# Substitutions in a minibinder against glutaminase

The target was a glutaminase from Microbacteriaceae: MVDEVEADLAELLQRTIAALEASGAHDEALGEYRRKKGLLGLGGSVVLVPVGRAWRVGRLLLTRDGRIFDVGTTTRAVDPRHPNYQSVSGEDRRDDRRAAFEGDFAEGEVVNHDFTPIAVDAQALSAGSGPLSVQDGRLVIEWAKGQKAVPLAGYLVERVALLRKRDGWDEPDMAG

The starting binder was: SLLEALKDLKKALEAALEALKNGDESVFQFVVKYEQAFKRILRRLKEEGLNSKEIKKTIKEIKKIYKEMNKELDKLEAQQ

Predicted structure:
């Protein structure tokens, strides 16, 4: 069994982490839901709790210890009843904000939730692991649904550069 | 249709309940999203004035599944 792909991924992630640390890039909170009341209970049934921090590098959440997740959704830990906080969204976004606000997060910080772990062993990568896969012996990433996968190394370099600029380049929100 | 969405949600909840009974706690994150979906569907049914017998039956079945889920989650939490 050849583990070259696993080693290649580990090297790419370590270089990416080093670049993010060197630039002082802003990371974000990771949250997971926990039940605070019975499901379907009055008020909020769940709270978000901190489970780590990660840089949001395009479609990947990358931790300092080298774990990666497929991005999910974000919210902010802000009192949903705050007078300056107006939302045209439905109750779902208010529920997520309340769950984050009630969690042990810094006020106003971005909280990532509903992210999924990406398995990084050679078998998972060969079979396709979340957005990652191997084509012609090289790691590639499907950076958005319906888009052709691109080489992972170049993708990471580009997304780190965008994150460092803080100009924020909105990624297309491509449904299916 | 909203009724089809309810039926799909019921199937997803049945699968998640079975997984919880088998000790797979990882499905809880999906159950949270299913609860959110259920609340959205209930709101839309109210807004559209839809209240057929089949809709009422499916809602009742979903609520029963949630009661069973809460019991399973209570058991899992008591083991910690």
């Amino acid at each position: 069994m050849v583990d070259e792909v696993e080693a290649d991924l580990a090297e790419l992630l370590q270089r990416t982490i080093a670049a993010l640390e060197a630039s002082g890039a802003h990371d974000e909170a990771l949250g997971e839901y926990r039940r605070k009341k019975g499901l379907l209970g009055l008020g909020g049934s769940v709270v978000l709790v901190p489970v780590g921090r990660a840089w949001r590098v395009g479609r990947l959440l990358l931790t300092r210890d080298g774990r990666i997740f497929d991005v999910g959704t974000t919210t902010r830990a802000v009192d949903p009843r705050h007078p300056n906080y107006q939302s045209v969204s439905g109750e779902d976004r208010r529920d997520d904000r309340r769950a984050a606000f009630e969690g042990d997060f810094a006020e106003g910080e971005v909280v990532n939730h509903d992210f999924t772990p990406i398995a990084v062993d050679a078998q998972a990568l060969s079979a396709g692991s979340g957005p990652l896969s191997v084509q012609d012996g090289r790691l590639v990433i499907e950076w958005a649904k319906g888009q052709k996968a691109v080489p992972l190394a170049g993708y990471l370099v580009e997304r780190v550069a965008l994150l460092r600029k803080r100009d924020g380049w909105d990624e297309p929100d491509m449904a299916g | 249709s909203l009724l089809e969405a309810l039926k799909d949600l019921k199937k997803a909840l049945e699968a998640a309940l079975e997984a919880l009974k088998n000790g797979d706690e990882s499905v809880f994150q999906f159950v949270v999203k299913y609860e959110q979906a259920f609340k959205r569907i209930l709101r839309r049914l109210k807004e559209e004035g839809l209240n057929s017998k089949e809709i009422k039956k499916t809602i009742k079945e979903i609520k029963k599944i949630y009661k069973e889920m809460n019991k399973e989650l209570d058991k899992l939490e008591a083991q910690q």

All structures and outcomes described here were computed from predicted interfaces, and none was measured.

## The helical face around binder positions 36, 66 and 70

The first trial introduced Q36L/Y66V into the starting design, the initial parent. Q36 had hydrogen-bonded to target D96, and Y66 had rested against target L39 and L40. Predicted binding was reduced, and the parent was retained. The variant could not be placed reliably, leaving the cause unclear.

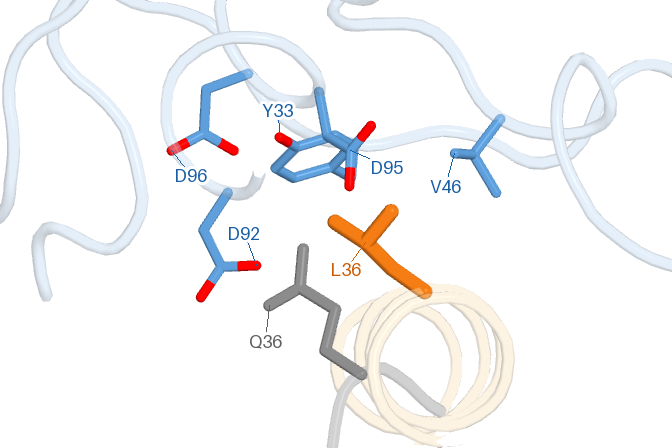
Q36L is shown with the old side chain gray, the new one orange, and target Y33, V46, D95 and D96 blue. Throughout, dashed lines are the polar contacts of just the one model drawn; a bond that most other predictions lack is treated as absent in the text.

Q36H/N70Q altered the same glutamine along with N70, which had hydrogen-bonded to target R35 and the L39 backbone. This pair also reduced predicted binding and was dropped. No dependable binding geometry emerged to explain why.

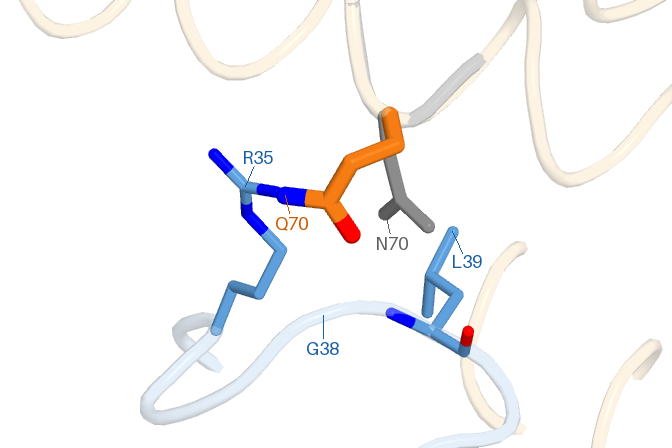
N70Q is overlaid on the parent's pose beside target R35, G38 and L39.

Q36F/Y66F placed phenylalanine at the positions facing target D96 and the L39–L40 pair. Predicted binding improved, and the variant became the parent. F36 lay against target Y33, V46 and D95, while F66 met L40 and G41. Aromatic packing may have outweighed the lost hydrogen bond, although neither substitution was tested alone.

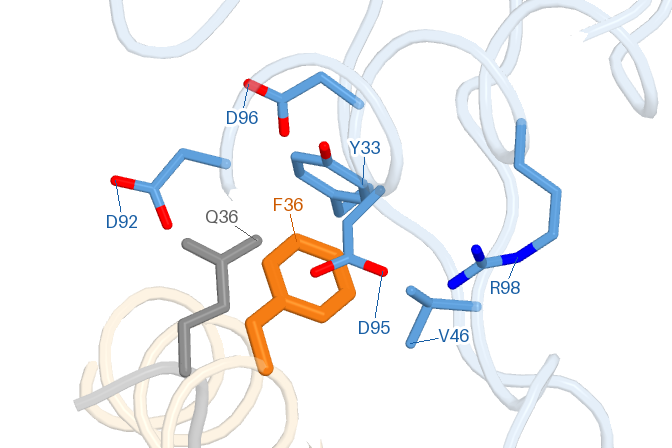
Q36F is shown among target Y33, V46, D95 and D96.

E35Y/K39W replaced a glutamate hydrogen-bonded to target G41 and S45, and a lysine paired with target D95 but close to the like-charged R98. Predicted binding was essentially unchanged, so the parent stayed. Y35 contacted target L39, L40 and V46 and bonded to the G44 backbone, whereas W39 found no lasting partner. Gains and losses perhaps cancelled.

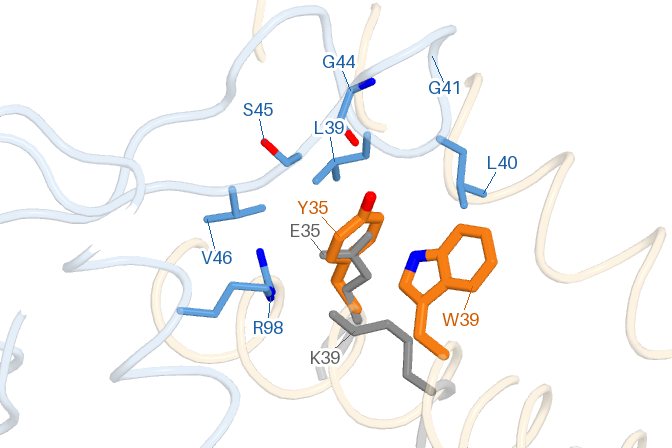
E35Y/K39W appears with target L39, L40, G44, V46 and R98.

In F38M/N70R, the outgoing F38 had only grazed target G41, while N70 had hydrogen-bonded to the backbone of target G38, L39 and L40. A large reduction in predicted binding ruled the pair out. No reliable pose was obtained, but arginine may have been too long to reproduce asparagine's close fit to this loop.

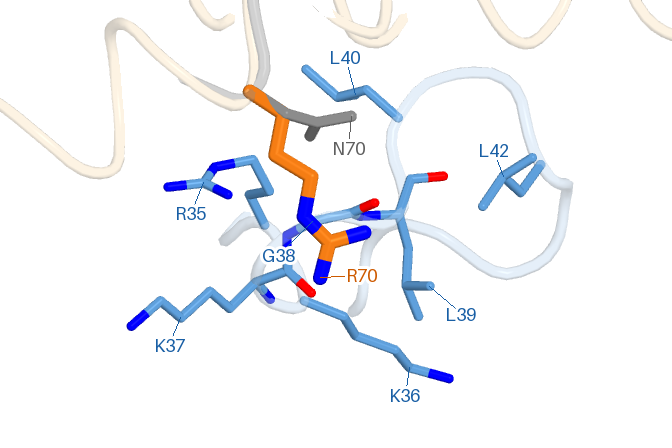
N70R is overlaid on the parent's pose near target R35 and G38–L40.

## The target loop from G38 to S45 and its flanking strands

K63D reversed the charge of a binder residue that had made no persistent target contact. Predicted binding improved greatly, and the substitution was carried forward. D63 packed against target L42 and hydrogen-bonded to its backbone. Binder F38 also gained contact with target G41 and L42, and binder K39 bonded to the G41 backbone. A short carboxylate can accept a hydrogen bond from an exposed backbone amide, which probably steadied the loop against these neighbours.

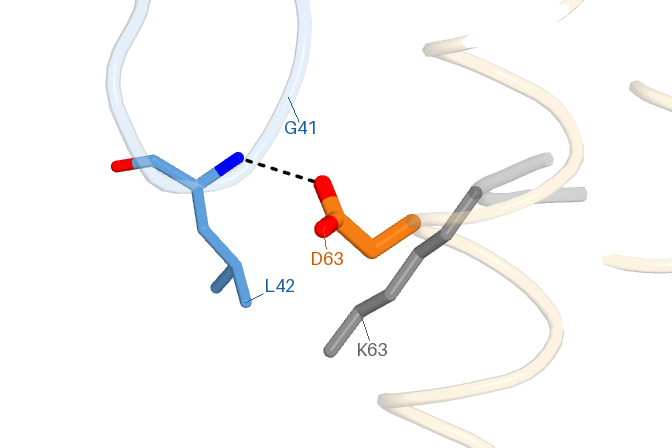
K63D is shown beside target G41 and L42.

E35R/E47T changed E35, which had touched target L40 and V46 and bonded to the G41 backbone, and E47, which had no regular partner. Predicted binding was sharply reduced, and the parent stood. R35 bonded to the backbone of target G41 and G44, but binder K39 lost its bonds to those residues. The added positive charge may have displaced this nearby lysine.

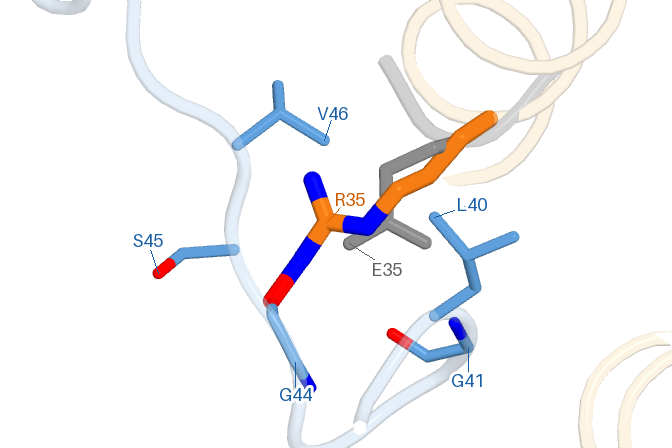
E35R appears with target L40, G41, G44 and V46.

The next trial was F28W/F30K. F28 had leaned on target Y33 and R35, whereas F30 had no sustained contact. With predicted binding improved, both substitutions entered the parent. W28 spread across target Y33, R34, R35 and L40 and hydrogen-bonded to the Y33 backbone. Its larger ring and NH donor offered the likelier explanation, since K30 remained unengaged, but the two effects were not separated.

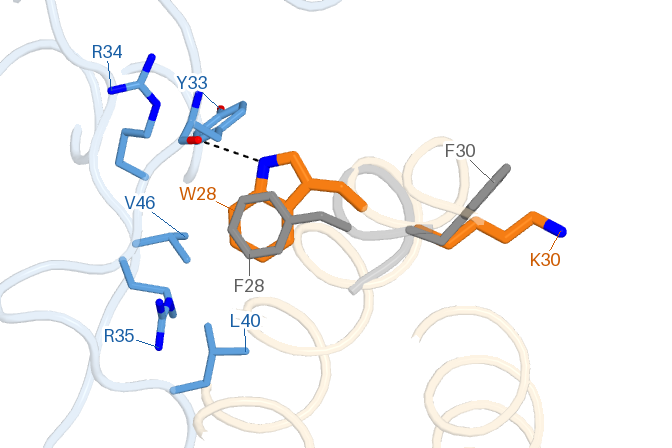
F28W/F30K is shown with target Y33, R34, R35 and L40.

## Contacts around target Y33, R35 and L42

F36R/N70D put charges at two positions. F36 had packed against target Y33 and D95, and N70 had hydrogen-bonded to target R35 and the L40 backbone. Predicted binding was greatly reduced, and neither substitution was kept. Without a trustworthy pose, the loss could not be traced to particular contacts.

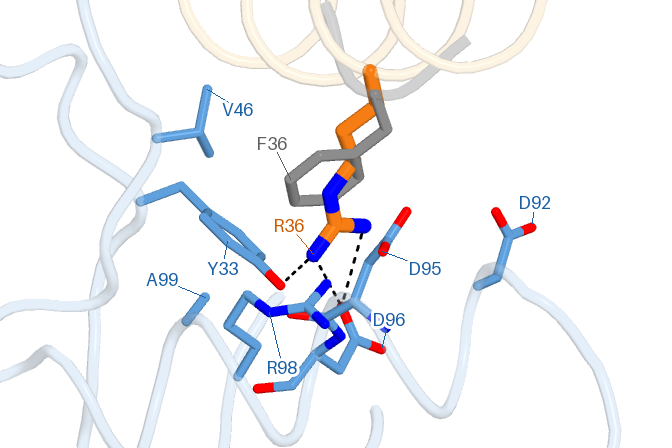
F36R is shown among target Y33, V46, D92, D95 and D96.

D63L/N70D combined the same change at N70 with removal of the aspartate bonded to target L42. The pair strongly reduced predicted binding and was discarded. D70 still bonded to the target loop and formed a salt bridge with R35. L63, however, merely contacted target G41, while binder F38 lost target L42 and binder K39 lost its backbone bonds. Leucine's inability to accept a side-chain hydrogen bond plausibly loosened this network.

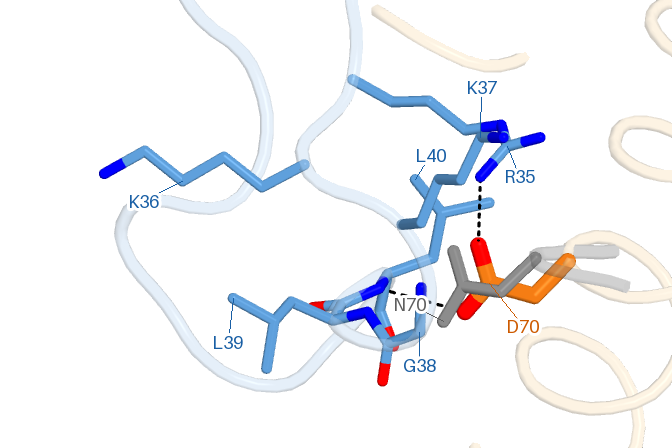
N70D appears beside target R35, G38, L39 and L40.

W28F/F36Q restored two starting residues, replacing the tryptophan bonded to target Y33 and the phenylalanine lying on target Y33 and D95. Predicted binding was much reduced, leaving the parent in place. F28 kept broad packing but lacked the backbone bond, and Q36 returned to target D96. Weaker engagement of Y33 from both positions was a likely cause.

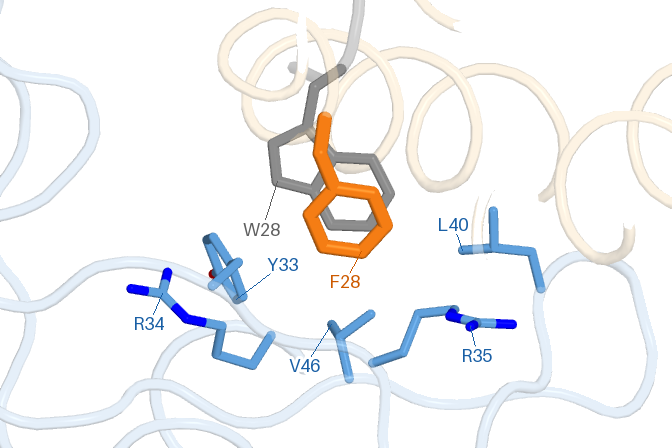
W28F is shown with target Y33, R34, R35, L40 and V46.

Before M69H/D74I, M69 had contacted target L40 and D74 had formed a salt bridge with target R35. The trial produced a large reduction in predicted binding and was not carried forward. Both new side chains only brushed those partners, and binder N70 lost its hydrogen bonds to R35. Poorer polar support for this arginine and looser packing on L40 may both have contributed.

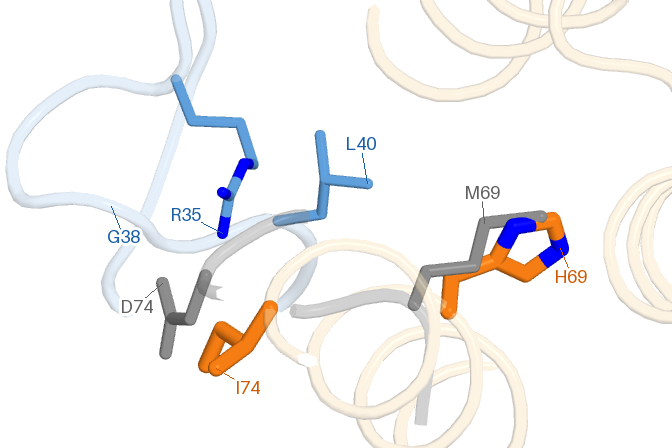
M69H/D74I appears with target R35, G38 and L40.

D63L/M69I exchanged the residues that had engaged target L42 and L40, respectively. Again predicted binding was greatly reduced, and the parent was kept. L63 scarcely reached the target, and I69 shifted to target L39. Binder F38 and K39 lost loop contacts, as in the earlier D63L variant, which suggested a shared cause.

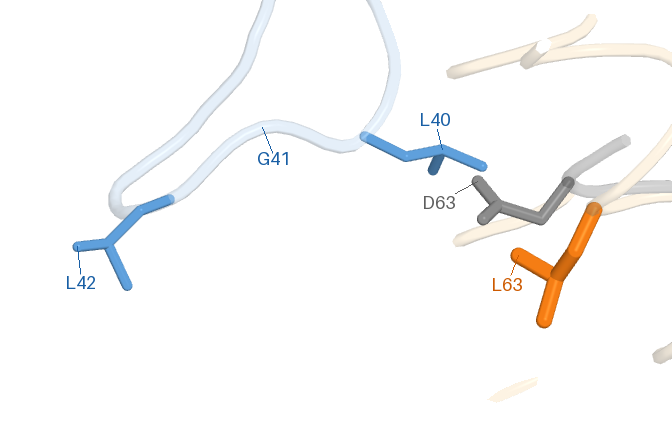
D63L is shown beside target L40, G41 and L42.

F36R was then made alone, removing the ring that had rested on target Y33 and D95. It sharply reduced predicted binding and was rejected. Yet R36 hydrogen-bonded to target Y33 and formed salt bridges with D92 and D96. These apparently did not repay the lost aromatic packing or the cost of partly burying a charge. Nearby binder contacts with target V46 and L40 also disappeared.

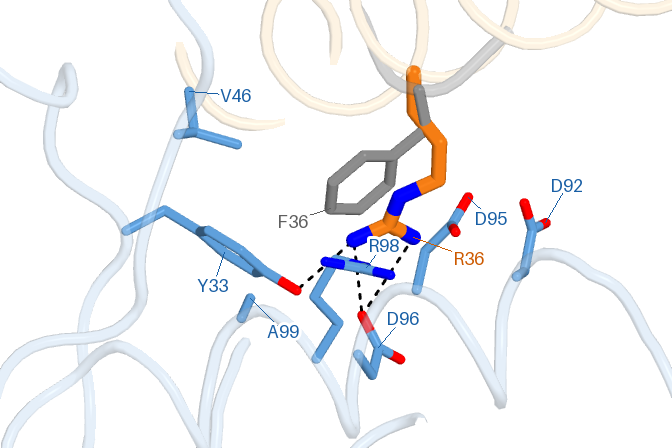
F36R appears with target Y33, D92, D95 and D96.

D63W/F66W enlarged both the aspartate bonded to target L42 and the phenylalanine against target L40 and G41. Predicted binding was reduced by a wide margin, so the parent remained. Both tryptophans touched target L42, but the backbone bonds from binder positions 63 and 35 were lost. Added bulk seemed a poor replacement for hydrogen bonding along this loop.

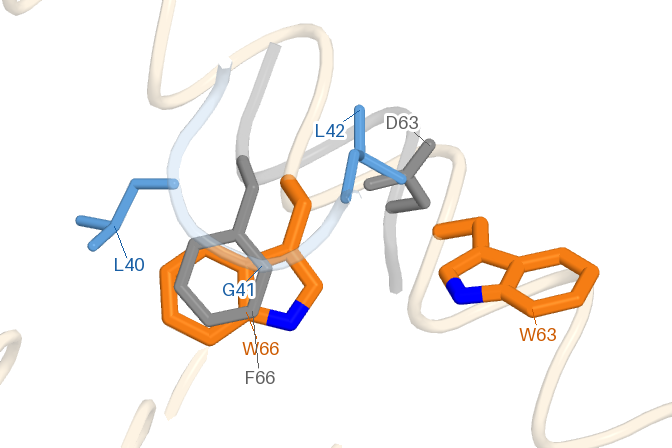
D63W/F66W is shown with target L40, G41 and L42.

## The acidic target helix and the neighbouring loop

K33R/E35N replaced K33, then without a stable target contact, and E35, which had met target L40, V46 and the G41 backbone. Predicted binding improved, making this variant the parent. R33 lay against target D92 and formed a salt bridge with D96, while N35 preserved the L40 and G41 contacts. Binder K39 gained a bond to the target L42 backbone, although binder R40 lost its salt bridge to target D92. Arginine's reach, a smaller neutral residue beside the loop, or both could have accounted for the gain.

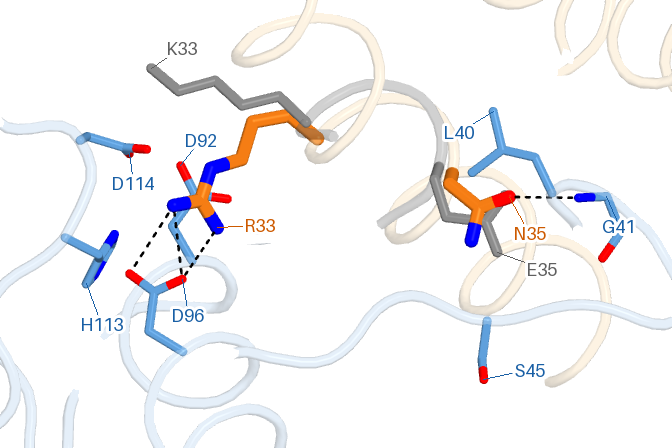
K33R/E35N appears with target L40, G41, D92 and D96.

W28F/D63L removed the side chains that had hydrogen-bonded to the backbone of target Y33 and L42. Predicted binding was greatly reduced, and the pair was set aside. F28 covered only target Y33 and R35, L63 hardly met G41, and binder F38 and K39 once more lost loop contacts. The inability of either replacement to make those bonds probably underlay the result.

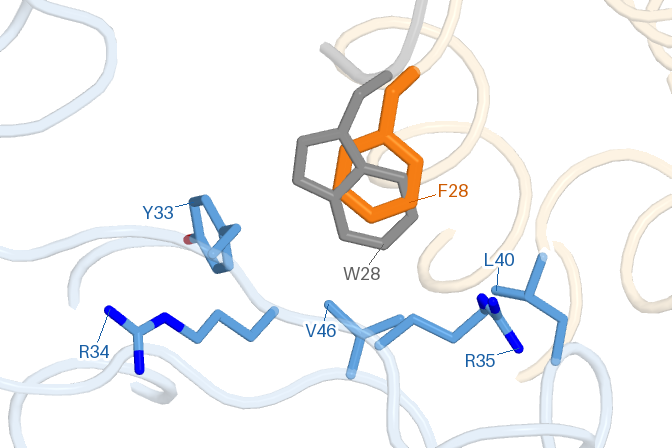
W28F is shown beside target Y33, R34, R35 and L40.

## The interface as a whole

The best design carried F28W/F30K/K33R/E35N/Q36F/K63D/Y66F. Its interface was modelled with confidence, and its predicted binding was greatly improved over the start.

Its sequence was: SLLEALKDLKKALEAALEALKNGDESVWQKVVRYNFAFKRILRRLKEEGLNSKEIKKTIKEIDKIFKEMNKELDKLEAQQ

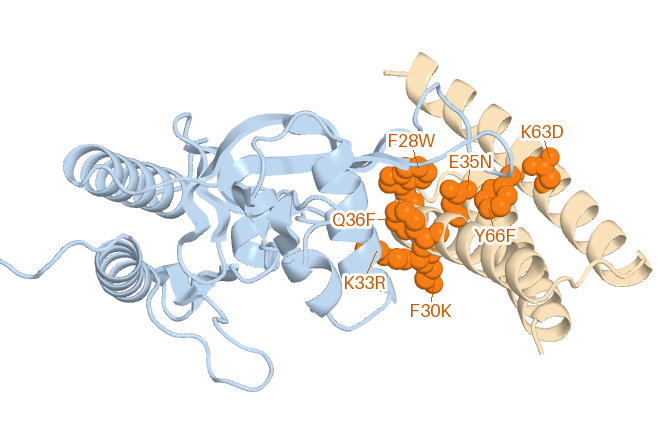
The final complex is shown with the target pale blue, the binder pale orange and the substituted side chains as orange spheres.

The predictions favored a binder that hydrogen-bonded to the backbone of the target's glycine-rich loop while covering its leucines. Aspartate at binder position 63 was the clearest case, as the only gain from a lone substitution. Binder N35, K39 and N70 supplied further backbone bonds, and F38, F66 and M69 supplied nonpolar packing.

Around target Y33, the models preferred aromatic binder residues, with tryptophan at 28 and phenylalanine at 36. Charge complementarity completed the surface: binder D74 and E77 paired with target R35, and binder R33 and R40 with target D96 and D95.

The predictions disfavored arginine at binder position 36 despite its salt bridges. On the less direct evidence of paired substitutions, they also argued against leucine or tryptophan at 63, arginine at 35, and replacement of binder M69, N70 or D74.